Interviewer: What chemical problem does this site pose?

Designer: The target, an aldose 1-epimerase from Micrococcaceae, presents strands that mix greasy and polar side chains, flanked by loops bearing both charges. A binder has to satisfy backbone hydrogen bonds, cover nonpolar surface and accommodate those charges. Nothing here has been made or measured; structures and outcomes alike are computed.

Interviewer: The target sequence is: MTDATDSSAWVHTVRGPTGTAVVAPRGAALLSFTTPSGEHLVLATESDGRRADCSGAVLAPWTNRIRDGRYDFQGKTHTLPLTEPERGAAVHGLVLGALWTRDRSASSSSRLVLRHELAPSPGYPHRLNLACSYEVTDAGLTVTVTARNCGRDSAPYAVGGHPYLIPPSSPEAAGRPGRVDLWRLEVPAGTCLVTDSDRLLPLGSAPVDGSAEDFRAGRSLRGARHDVALGDLARDSTGCFSCRLTGDDGRATVMNCGQGVRWIQVYTDDQGAEGATRRAVAVEPMSAPADAFNSEQDLTVLAPGEEHRLWWRIGQESD

Our first baseline, a 63-residue minibinder, is: VEEVDKTEEELRWKDILDLAGFTIDSFDELEWTFFKKDGKKYVLAIILDINGNLHEFLYKLKN

Predicted starting complex, target first:
Amino acid sequence: MTDATDSSAWVHTVRGPTGTAVVAPRGAALLSFTTPSGEHLVLATESDGRRADCSGAVLAPWTNRIRDGRYDFQGKTHTLPLTEPERGAAVHGLVLGALWTRDRSASSSSRLVLRHELAPSPGYPHRLNLACSYEVTDAGLTVTVTARNCGRDSAPYAVGGHPYLIPPSSPEAAGRPGRVDLWRLEVPAGTCLVTDSDRLLPLGSAPVDGSAEDFRAGRSLRGARHDVALGDLARDSTGCFSCRLTGDDGRATVMNCGQGVRWIQVYTDDQGAEGATRRAVAVEPMSAPADAFNSEQDLTVLAPGEEHRLWWRIGQESD
Amino acid sequence: VEEVDKTEEELRWKDILDLAGFTIDSFDELEWTFFKKDGKKYVLAIILDINGNLHEFLYKLKN
């Protein structure tokens, strides 16, 4: 006798002119994005869509760490489960393990819309309707996350993604350990968030000038270890900016980010089992940085009925 | 019933595509369900191909 609810998993394709994405409803997670020539632009996750992990997933209603899993909001103190107890932190929101539902009426072969209702809980007593769309067009794979506050009180909110980028890579090369050392990263950020070494919680901000976190003109990742939030993004006339991850053959994966992306976390995949690290660079578009529920830095407060939208796009650099 | 030299914990969605002869470019949806019968573990995979046809595959897993 099968237990289909506990044992079932799904993936869907989203395909268009610039390639094919594979998406898991659990976590609304991007598992794969390949160009028409078959080259990978993101780390092909080993996730089967059943386990919670952050690779490619939507991060909401906060990104990165909340100190002690505790915050005050509008005169009340709230306590969240410590998902990283060794650092005393609640990390990456409440939807990493959530099973999102495909909205068939809003979906097509080139567009997948996933929806999730985040129900009130003791540490976050707010109701949010979340949607995540994946769309593949001539411009690349666009990921859009929307939230609507369906409760009666204002809600604190931050949102992001956790894509692991690789330069355009053949199936044989994609995901090989240590390849981060061959790559260059460009992020047009003038500020980095300084964290303590033990808890990785914010101590303040510093200019990137003259530091190892200055990616504005591109920077080799050879021998470099990063887990840093970068802000003060230099934007074009539309309010958008781009990050570039360039391989040793000079080709690049590009992430275009919308106005609402105020921080980019860069993580060089340095944690994990021996021989399974430095395979990709996490380039995490975020509306707010670590501990924003306490610092209020770039924090969104959603009034009842209010919506928030964040988008980013992954593609290959055009010739 | 075709046997697979992988446990439930080892099996990945890409392995199912490979076993069934599909690529990322040839399917629209993959669903898989693990179940146990007579002490043995199985996976039932249902693949919707790009032409709208459904395919079913049953594999016996390593315990």

Binder L11, in a loop, grazes target D48 and R50. Binder T33, on the first strand, rests against target A4 and hydrogen-bonds to S8. How does L11Y+T33S affect predicted binding?

Designer: Negatively. The tyrosine finds no lasting partner, and the serine touches target S8 without that hydrogen bond or the A4 contact. Binder W32 also leaves target D48. Either change could be responsible.

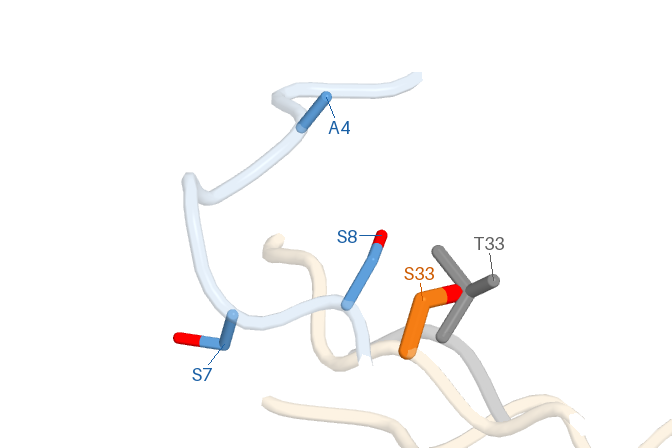
T33S near target A4, S7 and S8, with the old side chain gray, the new one orange and target residues blue. Dashes in these pictures mark polar contacts in a single prediction; the text goes by what most predictions agree on, which may be fewer bonds.

Interviewer: Binder L30, on the same strand, meets target V11 through both backbone and side chain. Is L30I bad news for predicted binding?

Designer: Yes, very bad. The backbone bond survives, but the packing against V11 goes, and binder W13 loses target L31 and S32. Isoleucine branches closer to the backbone, which probably fits this nonpolar cluster poorly.

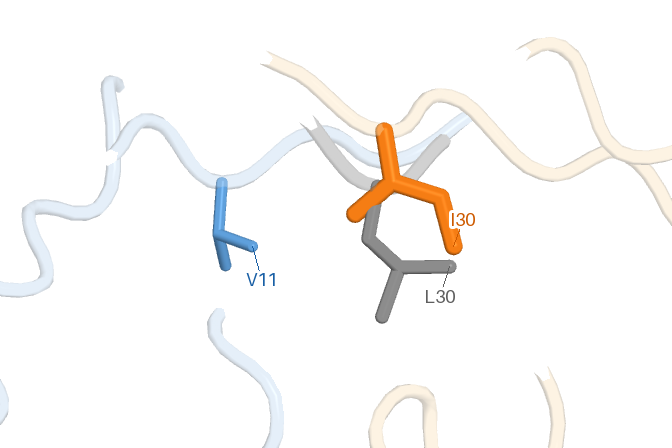
L30I beside target V11.

Interviewer: Binder R12, in a loop, lies against target E46 and hydrogen-bonds to its backbone, with target R50 nearby. Does R12G impair binding?

Designer: No, predicted binding improves, and this becomes the baseline. Glycine hardly reaches E46, but binder W13 gains a hydrogen bond to the backbone of target T45, and binder K14 forms a salt bridge with E46. Removing a positive charge near R50 may help, as may a more flexible loop, even though binder D15 now sits near the like-charged E46.

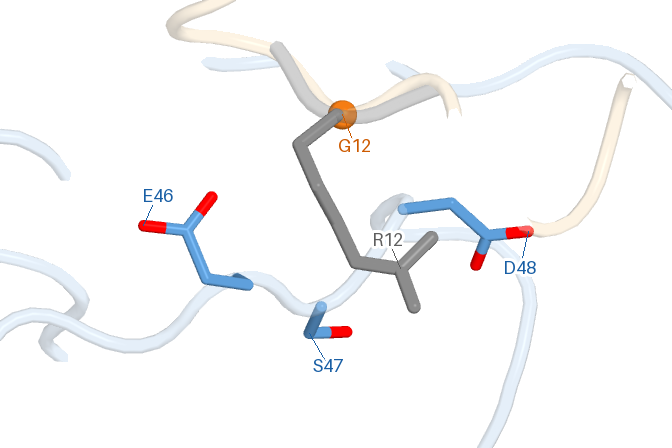
R12G near target E46, S47 and D48.

Interviewer: Binder F27, just before the first strand, covers target V11 and T13. Binder D28 pairs with the T13 backbone and forms a salt bridge with target R15. Is F27S+D28F a predicted improvement or regression?

Designer: A large regression, with no reliable placement of the binder. Losing both a nonpolar cover and a charge pair plausibly unseats this end of the strand, though I can't apportion the damage.

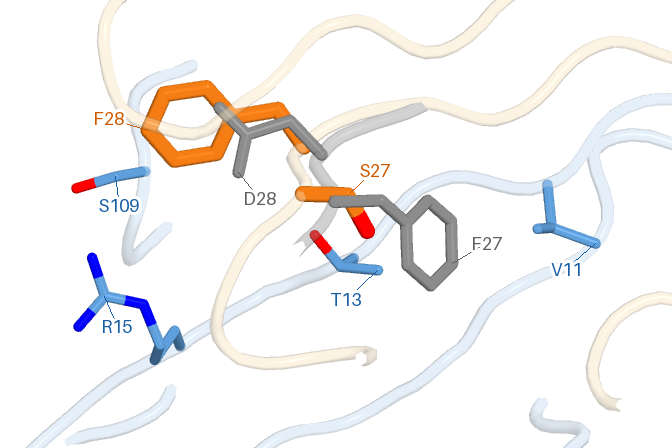
F27S+D28F with target V11, T13, R15 and S109.

Interviewer: Binder W13, in the first helix, contacts target V11, V22, L31, S32 and T45. Binder W32, on the strand, pairs with target A9 and lies against A9, W10, V11 and D48. Would you expect W13G+W32V to bind more strongly or more weakly?

Designer: Much more weakly. Again the prediction settles on no trustworthy arrangement. Both large rings are gone, presumably taking much of the buried surface with them.

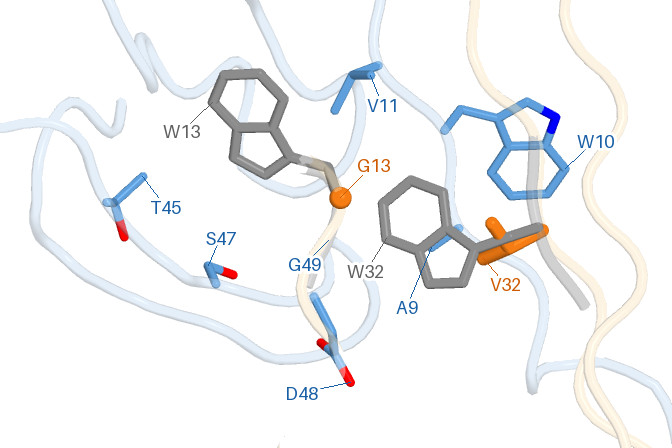
W13G+W32V laid onto the earlier design's pose, near target A9, W10, V11, T45 and D48.

Interviewer: Binder I24, in a loop, touches target T20 and V22. Binder E29, on the strand, rests on target H12 and forms a salt bridge with R102. What does I24M+E29I do to predicted binding?

Designer: It weakens it. Methionine keeps V22 but loses T20, while isoleucine keeps H12 but cannot pair with R102. The lost charge pair may matter, but the changes aren't separated.

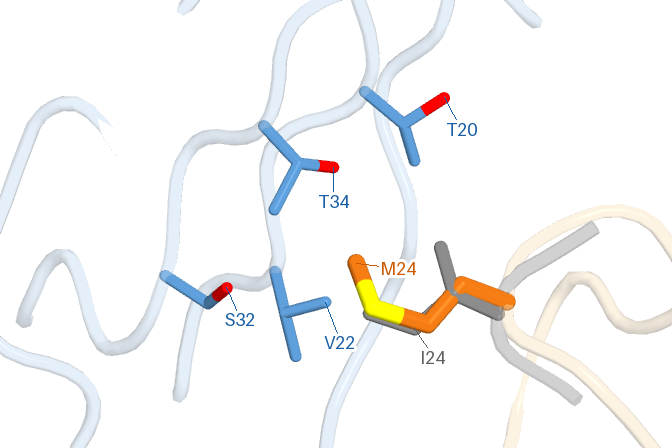
I24M near target T20, V22, S32 and T34.

Interviewer: Back to binder W32, spread over target A9 to V11 and D48, and binder T33, bonded to target S8. Is W32H+T33Q bad news in the model?

Designer: Yes, it is. Histidine keeps A9 and hydrogen-bonds to D48, but gives up W10 and V11. Glutamine only brushes target S7 and S8, and binder L30 loses its packing on V11. The new polar bond apparently doesn't repay those losses.

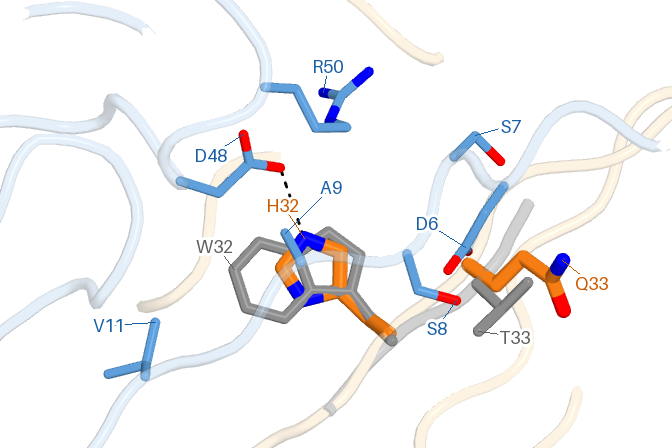
W32H+T33Q near target S7, S8, A9, V11 and D48.

Interviewer: Binder D25, in a loop, skims target R15 and T20, while binder W32 lies along the target strand at A9. Does D25Y+W32V impair binding?

Designer: Yes, predicted binding is impaired. Tyrosine makes only glancing contacts. Valine loses the backbone pairing with A9 and the tryptophan's packing, despite new bonds elsewhere to target T5 and R104. I suspect valine is too short, although it never appears alone.

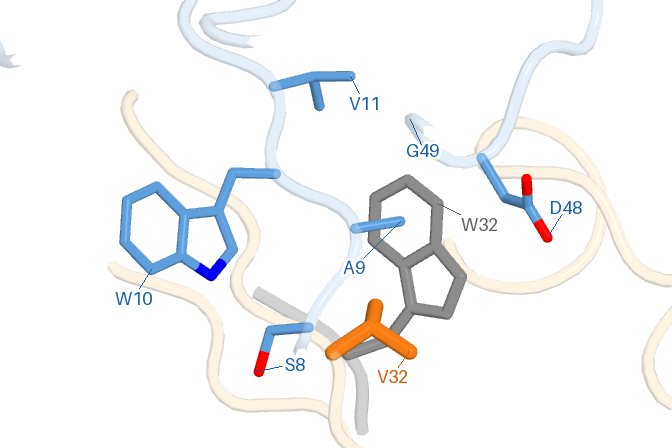
W32V near target S8, A9, W10, V11 and D48.

Interviewer: Binder I24 touches target T20 and V22, and its backbone bonds to target R15. Is I24V alone an improvement or a regression?

Designer: Neither; it's predicted to perform on par, so the baseline stays. Valine loses T20 but keeps V22 and the backbone bond. Methionine also lost T20, so that contact seems an unlikely explanation for the I24M+E29I result.

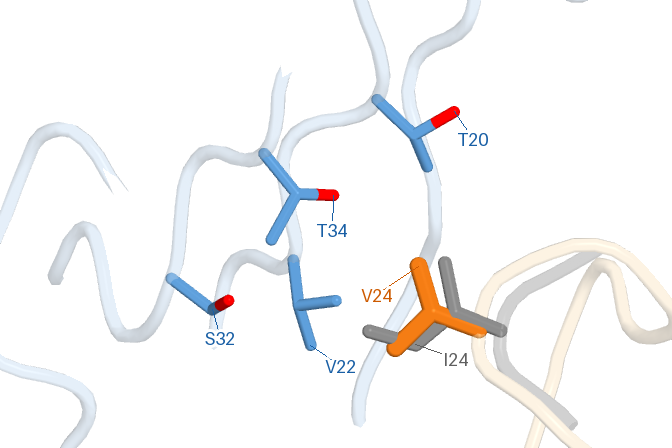
I24V near target T20, V22, S32 and T34.

Interviewer: Binder D25 has only that faint contact with target R15 and T20. Would D25P make a stronger or weaker binder?

Designer: Neither; the prediction is comparable, and we keep aspartate. Proline grazes R15, and binder I24 loses its backbone bond there. This part of the loop seems to have some slack.

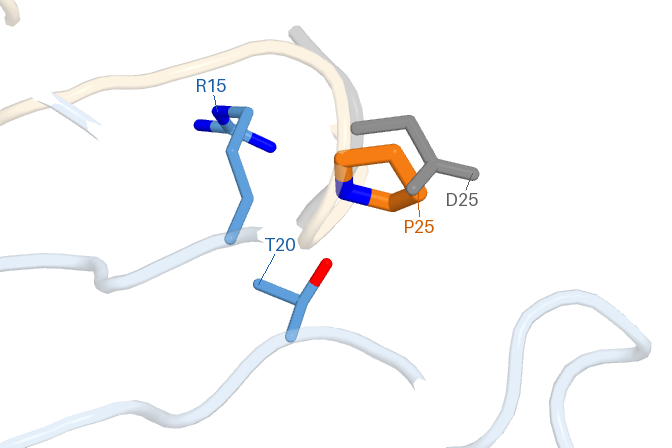
D25P near target R15 and T20.

Interviewer: Binder W13 spans target V11, V22, L31 and S32 and bonds to the T45 backbone. How is predicted binding affected by W13M?

Designer: Very negatively. Methionine reaches V11 and V22 but loses the rest, and binder K14 loses its salt bridge with target E46. Being greasy is apparently insufficient: tryptophan offers a broad ring and an NH donor. Its removal could also explain much of the W13G+W32V result.

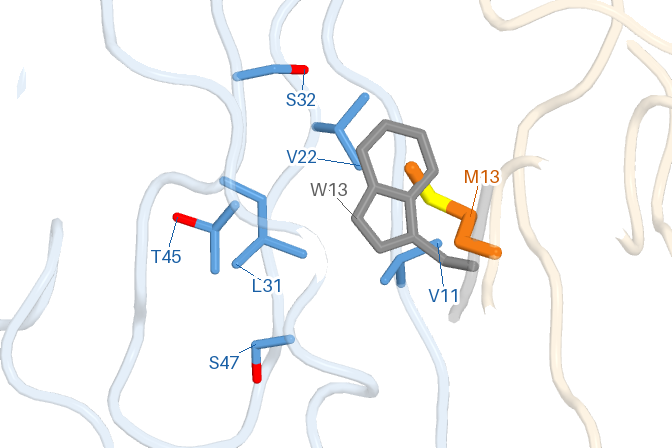
W13M among target V11, V22, L31, S32 and T45.

Interviewer: Binder K14, in the first helix, makes that salt bridge with target E46. Is K14I bad news?

Designer: No, neither good nor bad in the prediction, so it isn't kept. Isoleucine lies against E46 and bonds to it through the backbone, while binder F27 loses a backbone bond to target T13. Packing seems able to replace the charge pair.

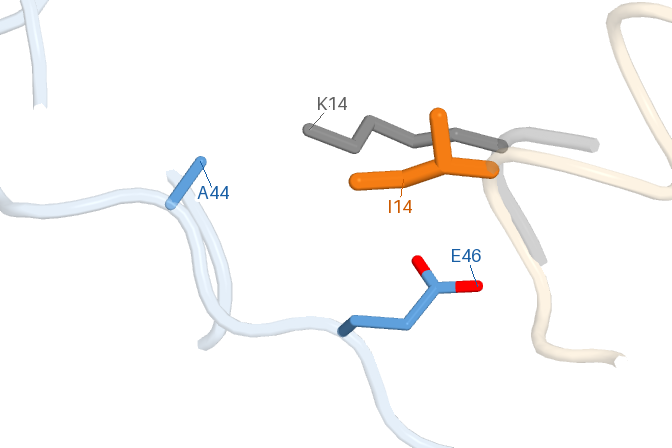
K14I beside target A44 and E46.

Interviewer: Binder W32 contacts target A9, W10, V11 and D48. Does W32M impair binding?

Designer: No, predicted binding is left intact, and the baseline stands. Methionine keeps the A9 backbone pairing and packs against A9 and D48, though W10, V11 and the salt bridge from binder K14 drop out. A long nonpolar side chain may suffice here. Histidine also lost W10 and V11, so those losses alone don't explain its variant.

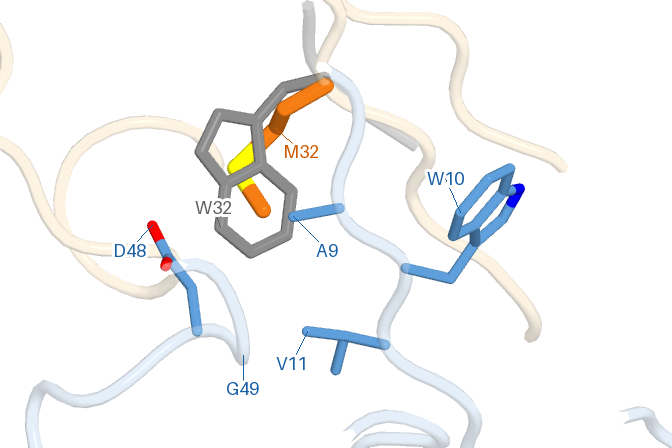
W32M near target A9, W10, V11 and D48.

Interviewer: Binder K14 pairs with target E46, and binder F34, on the strand, leans on target R50. Is K14M+F34Q an improvement or a regression?

Designer: A predicted improvement, and both changes are kept. Methionine packs against target A44 and E46, and both it and binder W13 make backbone bonds to E46. Glutamine pairs backbones with target S7 and hydrogen-bonds to R50. Its amide plausibly suits arginine and the longer strand pairing may help, but neither change can claim the gain alone.

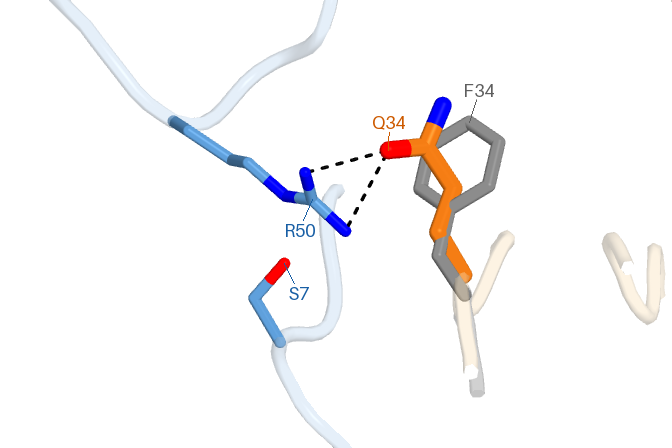
F34Q beside target S7 and R50.

Interviewer: Which design comes out best overall?

Designer: The one carrying R12G+K14M+F34Q, with a confidently modelled interface and far better predicted binding than the start: VEEVDKTEEELGWMDILDLAGFTIDSFDELEWTQFKKDGKKYVLAIILDINGNLHEFLYKLKN

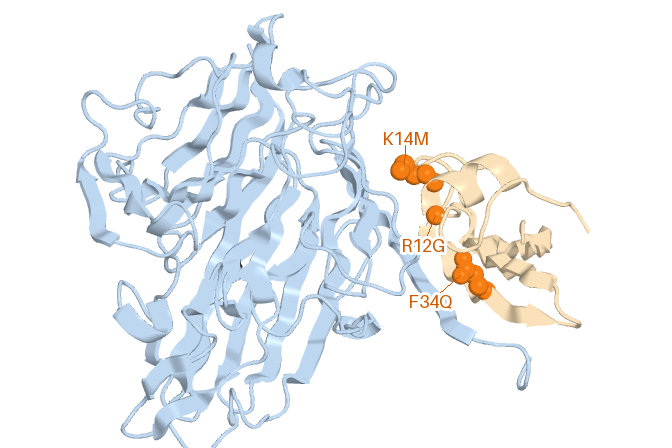
The final complex, with the target pale blue, the binder pale orange and side chains that differ from the start as orange spheres.

Interviewer: So what does this target want from a binder?

Designer: The predictions favor a strand, binder positions 28 to 34, paired with the target backbone from T13 to S7. Beside it they favor a nonpolar cluster around target V11, with tryptophan at binder position 13 and leucine at 30. Binder position 32 accepts tryptophan or methionine. Binder F27 and D28, the latter facing target R15, look worth retaining together, and variants replacing binder E29 or T33 fare worse, though always alongside another change.

Near the target's charged loop, they favor glycine over arginine at binder position 12, and methionine at 14 together with glutamine at 34. Binder positions 24 and 25 tolerate valine and proline respectively. They argue most clearly against shrinking binder W13 or putting isoleucine at 30, and more tentatively against a short or polar side chain at 32.